The target is a bacterial DUF1971 domain-containing protein, or possibly one domain of it: MKILPLNVTAYKQTPVFTENTIPAGMLHHHTTKKDSWGKICVQSGQLRYHILTDPSEEHVITPDNPGIIEPQTPHKVESMGSVEFFVEFYH

Its binding site is a patch of strands and loops beside a short helix. Against this lies a 64-residue minibinder, which starts as: SDLEKVLDFMFKFDQENQDNEKIEEFKKEFERKVEGLSEEDRKIAYEIFEQMMRLLKKESESNG

A model of the two together, with the target as the first chain:
């Protein structure tokens, strides 16, 4: 999993979602916009973050271990029990 | 589920650039979509909706 480039700036943030409110678009195959990075910020609990490339990657996202979404990269998330998280977008 | 569809509707709107006319259309359609939800699910949908409205206002103020 990569890190955010030093030259990108946050421009948008999603609502806080829980295990019961994760949008279907995030639970299934989802691809970000061109030139837009995402940061998965877990406030409590854990998320499983799948990078659906070849080879695929699987990461556990926690408050101390954010997820990084590269532009135009297929991915999905799933809860690991109770969770609170949001996504911050950078360009 | 019907809640899942409403959540996805809001997420798709949140991912687009918005002007005042589109925001008002979104609010009207949201009200129609939540009418069919249980009381519990409607509370959940409104909590997310209110967060979106606050974030959209904050984005407008921060971006200019």
């Amino acid at each position: 999993m990569k890190i955010l480039p030093l030259n990108v700036t946050a421009y948008k943030q999603t609502p806080v979602f829980t295990e019961n409110t994760i949008p279907a678009g995030m639970l299934h195959h989802h691809t970000t916009k061109k030139d837009s990075w995402g940061k998965i910020c877990v406030q409590s609990g854990q998320l499983r973050y799948h990078i659906l490339t070849d080879p695929s990657e699987e990461h556990v996202i926690t408050p101390d271990n954010p997820g990084i979404i590269e532009p135009q990269t297929p991915h999905k998330v799933e809860s690991m029990g109770s969770v609170e998280f949001f996504v911050e977008f950078y360009h | 589920s019907d809640l899942e569809k409403v959540l996805d509707f809001m997420f798709k709107f949140d991912q687009e650039n918005q002007d005042n006319e589109k925001i008002e259309e979104f609010k009207k359609e949201f009200e129609r979509k939540v009418e069919g939800l249980s009381e519990e699910d409607r509370k959940i949908a409104y909590e997310i909706f209110e967060q979106m409205m606050r974030l959209l206002k904050k984005e407008s103020e921060s971006n200019g």

The binder's first helix reaches target P23, M26 and H30, its third helix covers target P15, and both meet target K12. All structures here are computer models, and effects on binding are predicted from them rather than measured. Every mutation is in the binder, and each variant is compared with the parent sequence, the best design so far.

Does L3->F/F11->M gain or lose affinity, given that L3 has no stable contact and F11 rests against target P23, M26 and H30? It is predicted to lose a great deal. No reliable binding mode emerges, perhaps because methionine cannot replace the flat ring, though L3->F may contribute.

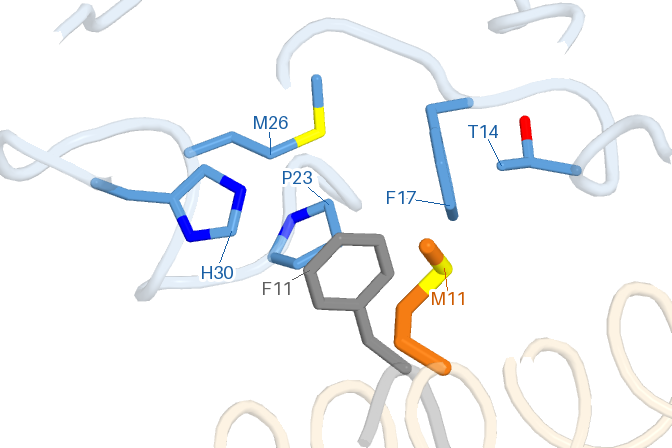
F11->M beside target P23, M26 and H30, with the old side chain gray, the new one orange and target residues blue. The close-ups each come from a single predicted structure, whose polar contacts are dashed; only those that persist from model to model count as bonds in the text.

Would dropping K57->E/E59->Q from the panel mean missing a better binder? K57 has no lasting contact, while E59 forms a salt bridge with target K12. No, predicted binding declines. Q59 still touches that lysine, but the bridges from binder positions 59 and 14 both disappear, suggesting that charge pairing helps here.

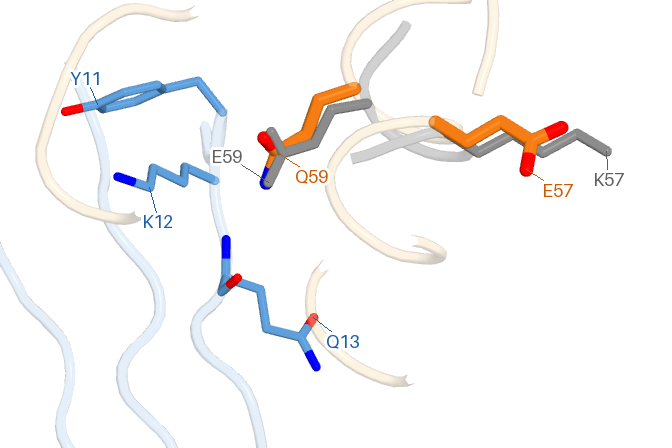
E59->Q and K57->E, with target Y11, K12 and Q13.

Could L3->S/L7->Q/D14->W give the target a stronger partner? L3 is unengaged, L7 leans on target T21, and D14 pairs with target K12. No, a much weaker one is predicted, with no convincing placement. Polar replacements for two leucines might unsettle the first helix, or tryptophan might be too bulky.

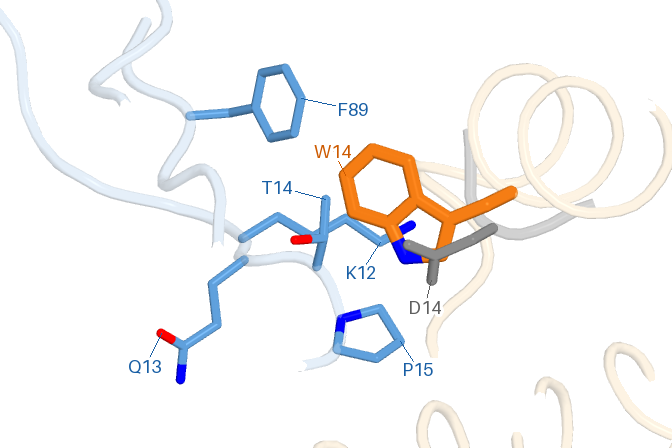
D14->W with target K12, Q13, T14, P15 and F89.

Would F11->Y/D14->F raise or lower binding? It alters the ring against target P23, M26 and H30, and the acid paired with target K12. Lower it, the prediction says. Binder Y11 adds target T14 and F17, and F14 lies along target K12 to T14. However, the salt bridge goes, I48 leaves target P15, and Q51 loses its hydrogen bond to target V16, so gains on one helix may cost the other.

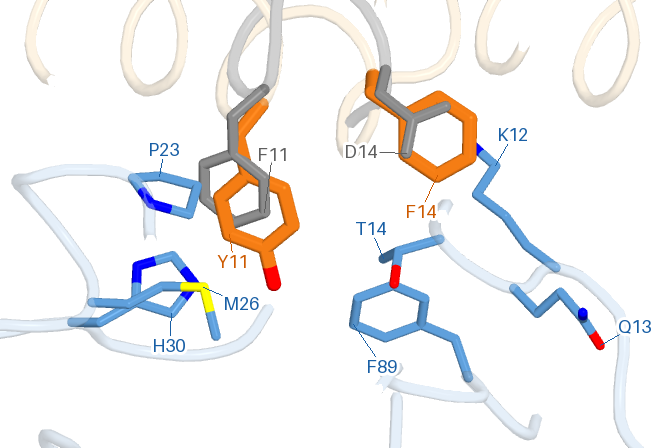
F11->Y and D14->F with target K12, T14, P23, M26 and H30.

With E4->L/F11->P/Q51->L, is binding tightened or loosened? E4 has no regular partner, F11 covers the patch around target M26, and Q51 hydrogen-bonds to the backbone of target V16. Greatly loosened, by the look of the model, which finds no dependable fit. Proline removes the ring and probably distorts the helix, although its effect is not isolated.

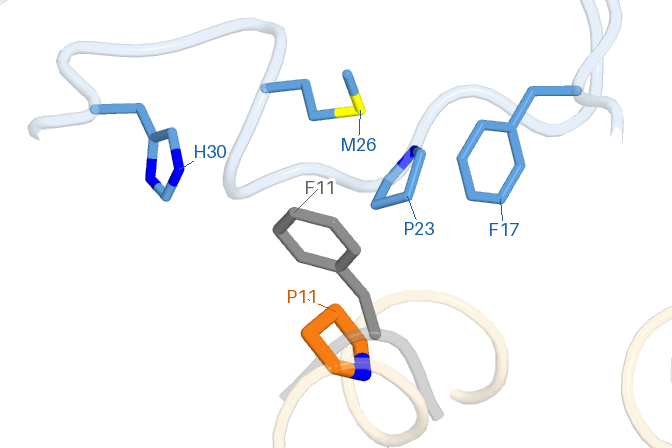
F11->P, laid onto the parent's pose, with target F17, P23, M26 and H30.

Does L7->A/E59->K gain or lose affinity, when L7 touches target T21 and E59 pairs with target K12? Computed affinity falls sharply, and the binder's position becomes uncertain. Alanine offers less nonpolar surface, and the new lysine would plausibly repel the target's.

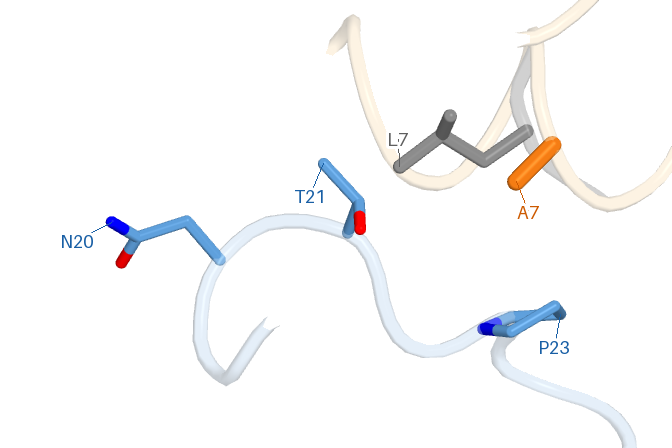
L7->A, laid onto the parent's pose, with target N20, T21 and P23.

Would skipping D14->Y/Q51->M/M52->L mean missing a better binder? D14 pairs with target K12, Q51 bonds to target V16, and both Q51 and M52 touch target P15. No, predicted binding declines steeply. With no trustworthy complex to inspect, the cause is unclear, though methionine cannot reproduce glutamine's side-chain hydrogen bonding.

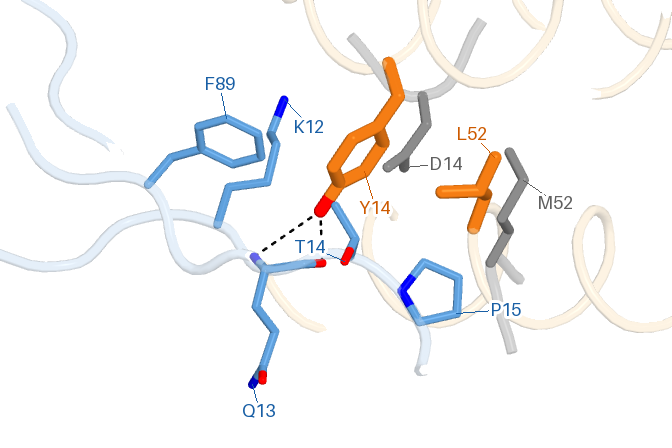
D14->Y and M52->L with target K12, T14, P15 and F89.

Could Q15->E/I48->T make a stronger partner, given that Q15 meets target K33 and F89 and I48 rests on target P15? No, a weaker one in the model. E15 gains a hydrogen bond to target H30 but leaves F89, while T48 still touches the proline. The contacts do not settle why; threonine may suit that nonpolar ring less well.

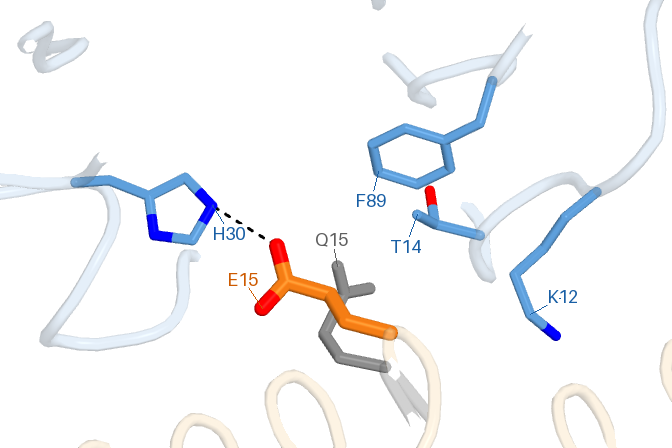
Q15->E with target K12, T14, H30 and F89.

Would D14->M/Q18->E raise or lower binding? D14 forms a salt bridge with target K12, and Q18, in the loop after the first helix, has no stable contact. It is expected to raise it, and this variant becomes the parent sequence. M14 lies against target K12 and T14. E18 forms a salt bridge with target K33, hydrogen-bonds to target H91 and K12, and touches target Y11. Farther off, binder E4 engages target A24 and L27. The new loop contacts and methionine's flexible packing probably outweigh the lost bridge.

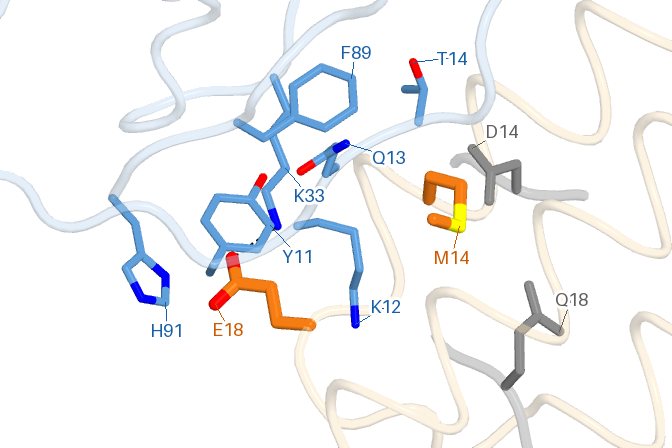
D14->M and Q18->E with target Y11, K12, T14, K33 and H91.

Does E4->F/Q15->N/L56->V tighten or loosen binding? E4 now meets target A24 and L27, Q15 target Y11, T32 and F89, and L56 target K12. Modelled binding loosens severely, leaving no credible arrangement. The shorter side chains at 15 and 56 may fall short of their partners, or phenylalanine may crowd the target's helix.

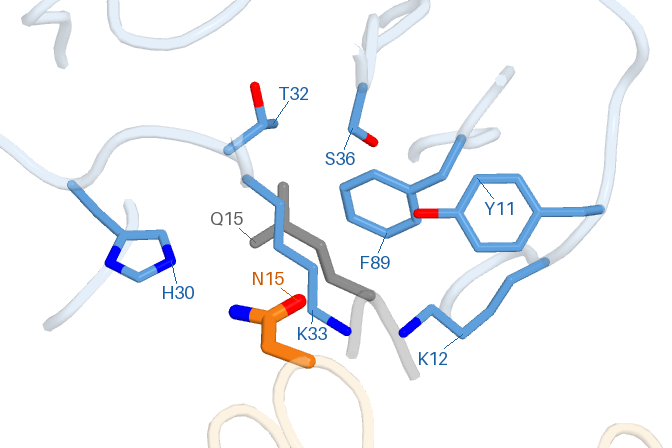
Q15->N with target Y11, H30, T32, K33 and F89.

Is affinity gained or lost with E4->I/L7->F/E18->D? E4 sits by target A24 and L27, L7 by target T21 and P23, and E18 holds target K33 and H91. Much is predicted to be lost, and the complex cannot be placed reliably. Aspartate keeps the charge but may lack the reach, and either hydrophobic replacement could fit poorly.

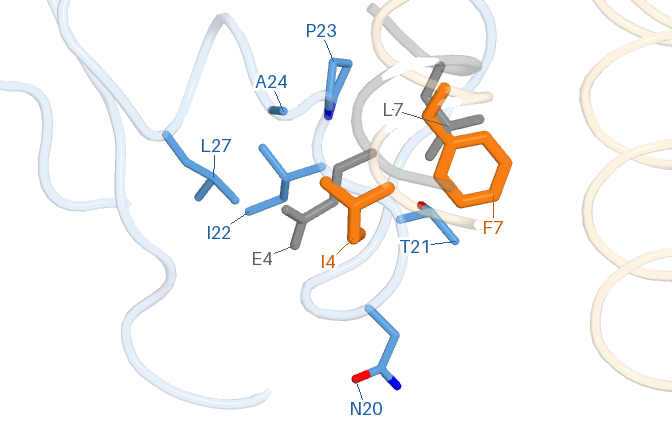
E4->I and L7->F with target T21, P23, A24 and L27.

Would leaving out E16->Y/L55->Q mean missing a better binder? E16 only grazes target K33, while L55 lies across target Q13, T14 and P15. No, computed binding drops a long way. Y16 settles against that lysine, but Q55 keeps just a faint contact with target Q13, and E18 loses its packing against target H91. Leucine's nonpolar cover seems worth more than the added ring.

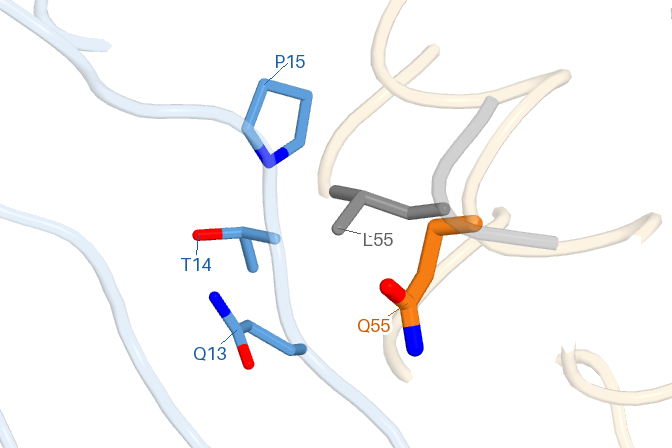
L55->Q with target Q13, T14 and P15.

Might L3->F/K12->H/I48->A offer a stronger partner? Binder L3 and K12 brush target N20 and H30 respectively, and I48 contacts target P15 and T21. No, a weaker one is predicted. F3 reaches target T21 and H12 hydrogen-bonds to target H30, but A48 scarcely meets target P15, and L55 slips off it too. Uncovering the proline is a likely cost.

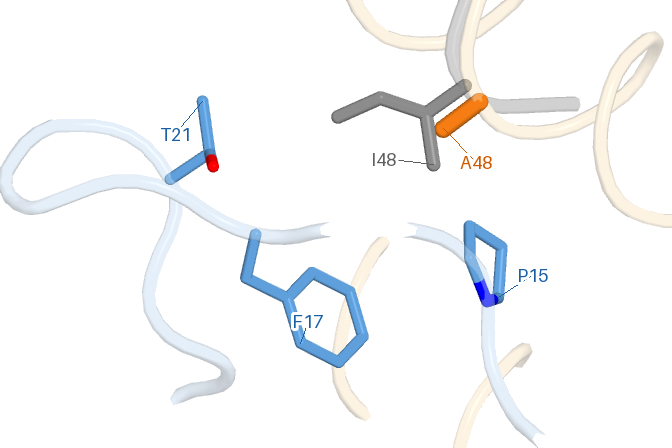
I48->A with target P15, F17 and T21.

Should F11->Y/Q15->E raise or lower binding? F11 now nestles among target T14, F17, P23, M26, H30, V87 and F89, while Q15 meets target Y11, T32 and F89. Raise it, according to the model, and both mutations are carried forward. Tyrosine keeps nearly all the ring's contacts, and E15 adds hydrogen bonds to target H30 and the backbone of target K33. Each mutation appears earlier in a losing variant, so its companion there, or the older parent sequence, probably made the difference.

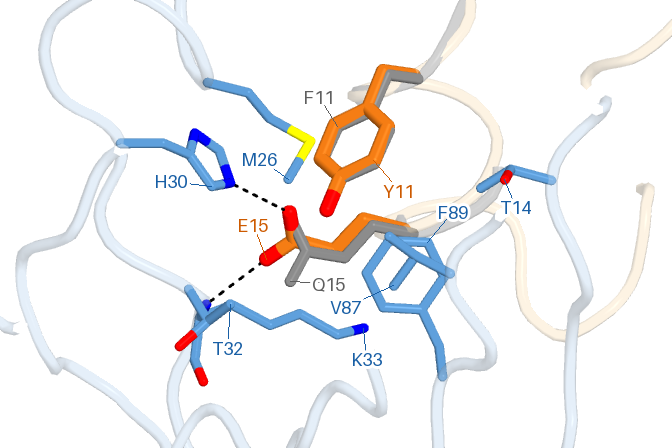
F11->Y and Q15->E with target M26, H30, T32, K33 and F89.

With M14->E/E16->W/E59->W, is binding tightened or loosened? M14 covers target K12, T14 and P15, E16 skims target K33, and E59 pairs with target K12. Loosened greatly, the prediction suggests. W59 spreads over target A10 to Q13 but forfeits the salt bridge, E14 packs less widely than methionine, and W16 hardly engages. Extra aromatic surface apparently cannot repay those losses.

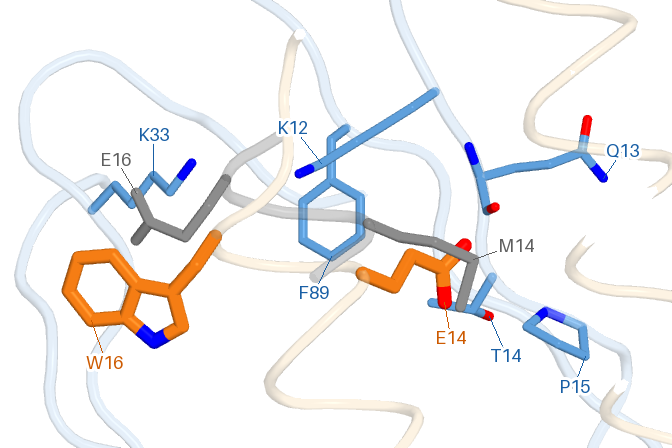
M14->E and E16->W with target K12, T14, P15 and K33.

Does E4->A/K5->R/S62->R gain or lose affinity? E4 shares a backbone hydrogen bond with target A24 and touches target L27, K5 grazes target A24, and S62 has no lasting contact. It gains predicted affinity and becomes the parent sequence. A4 keeps the backbone bond but leaves target L27, and neither arginine adds a contact, so the contacts do not explain the gain. Better helix formation is one possibility.

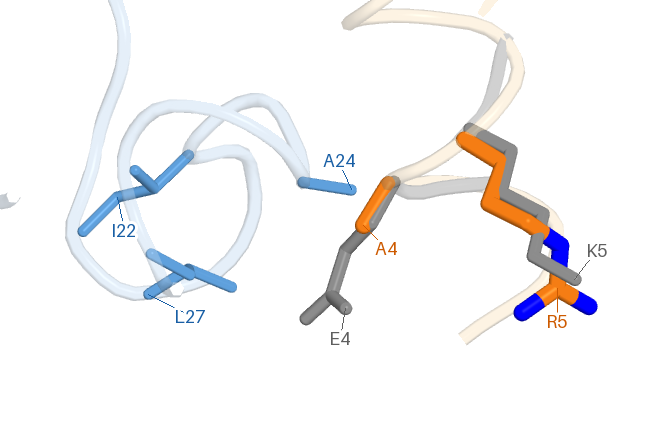
E4->A and K5->R with target I22, A24 and L27.

Would omitting A4->L/Y11->G mean missing a better binder? A4 bonds to target A24, and binder Y11 fills the hollow around target F17, M26 and F89. No, predicted binding falls heavily. G11 holds no stable contact, and L4 loses the backbone bond and only skims the surface. Glycine probably both empties the hollow and weakens the helix.

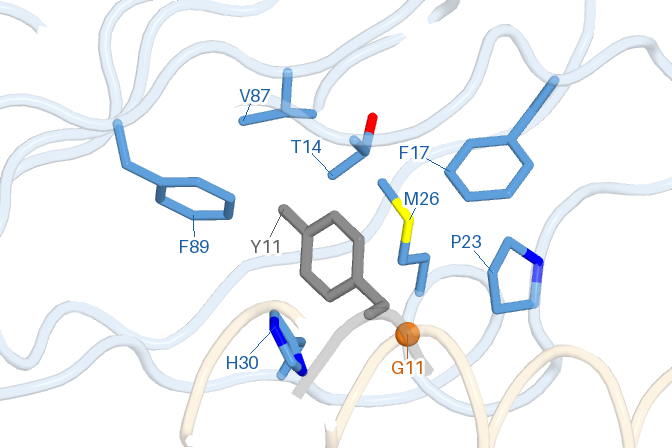
Y11->G with target F17, P23, M26, H30, V87 and F89.

The best design overall, predicted to bind far better than the start and modelled with a confident interface, carries E4->A/K5->R/F11->Y/D14->M/Q15->E/Q18->E/S62->R: SDLARVLDFMYKFMEENEDNEKIEEFKKEFERKVEGLSEEDRKIAYEIFEQMMRLLKKESERNG

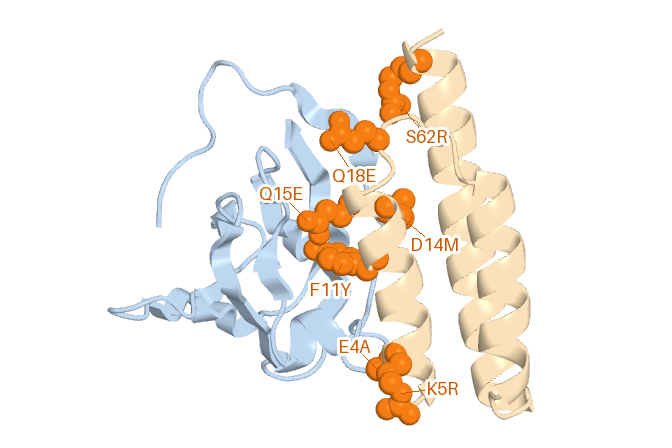
The whole final complex, with the target pale blue, the binder pale orange and side chains that differ from the start as orange spheres.

The predictions favor an aromatic ring at binder position 11, seated among target F17, P23, M26, V87 and F89. Along the same helix they favor a small residue at 4, close to the backbone of target A24, leucine at 7, and flexible, nonpolar methionine at 14. Binder D8, never varied, bonds to the backbone of target G25. On the third helix, nonpolar I48, M52 and L55 cover target P15, while Q51 bonds to the neighboring backbone. Glutamates suit the polar rim, with 15 meeting target H30, 18 meeting target K33 and H91, and 59 meeting target K12.

Predicted binding suffers in variants that remove the ring at 11, put an aromatic residue at 14, shorten 15 or 18, make 7, 48 or 55 smaller or more polar, or give up the acid at 59. Because every variant combines mutations, these preferences are inferences, but together they favor adding polar contacts at the rim while keeping both helices seated.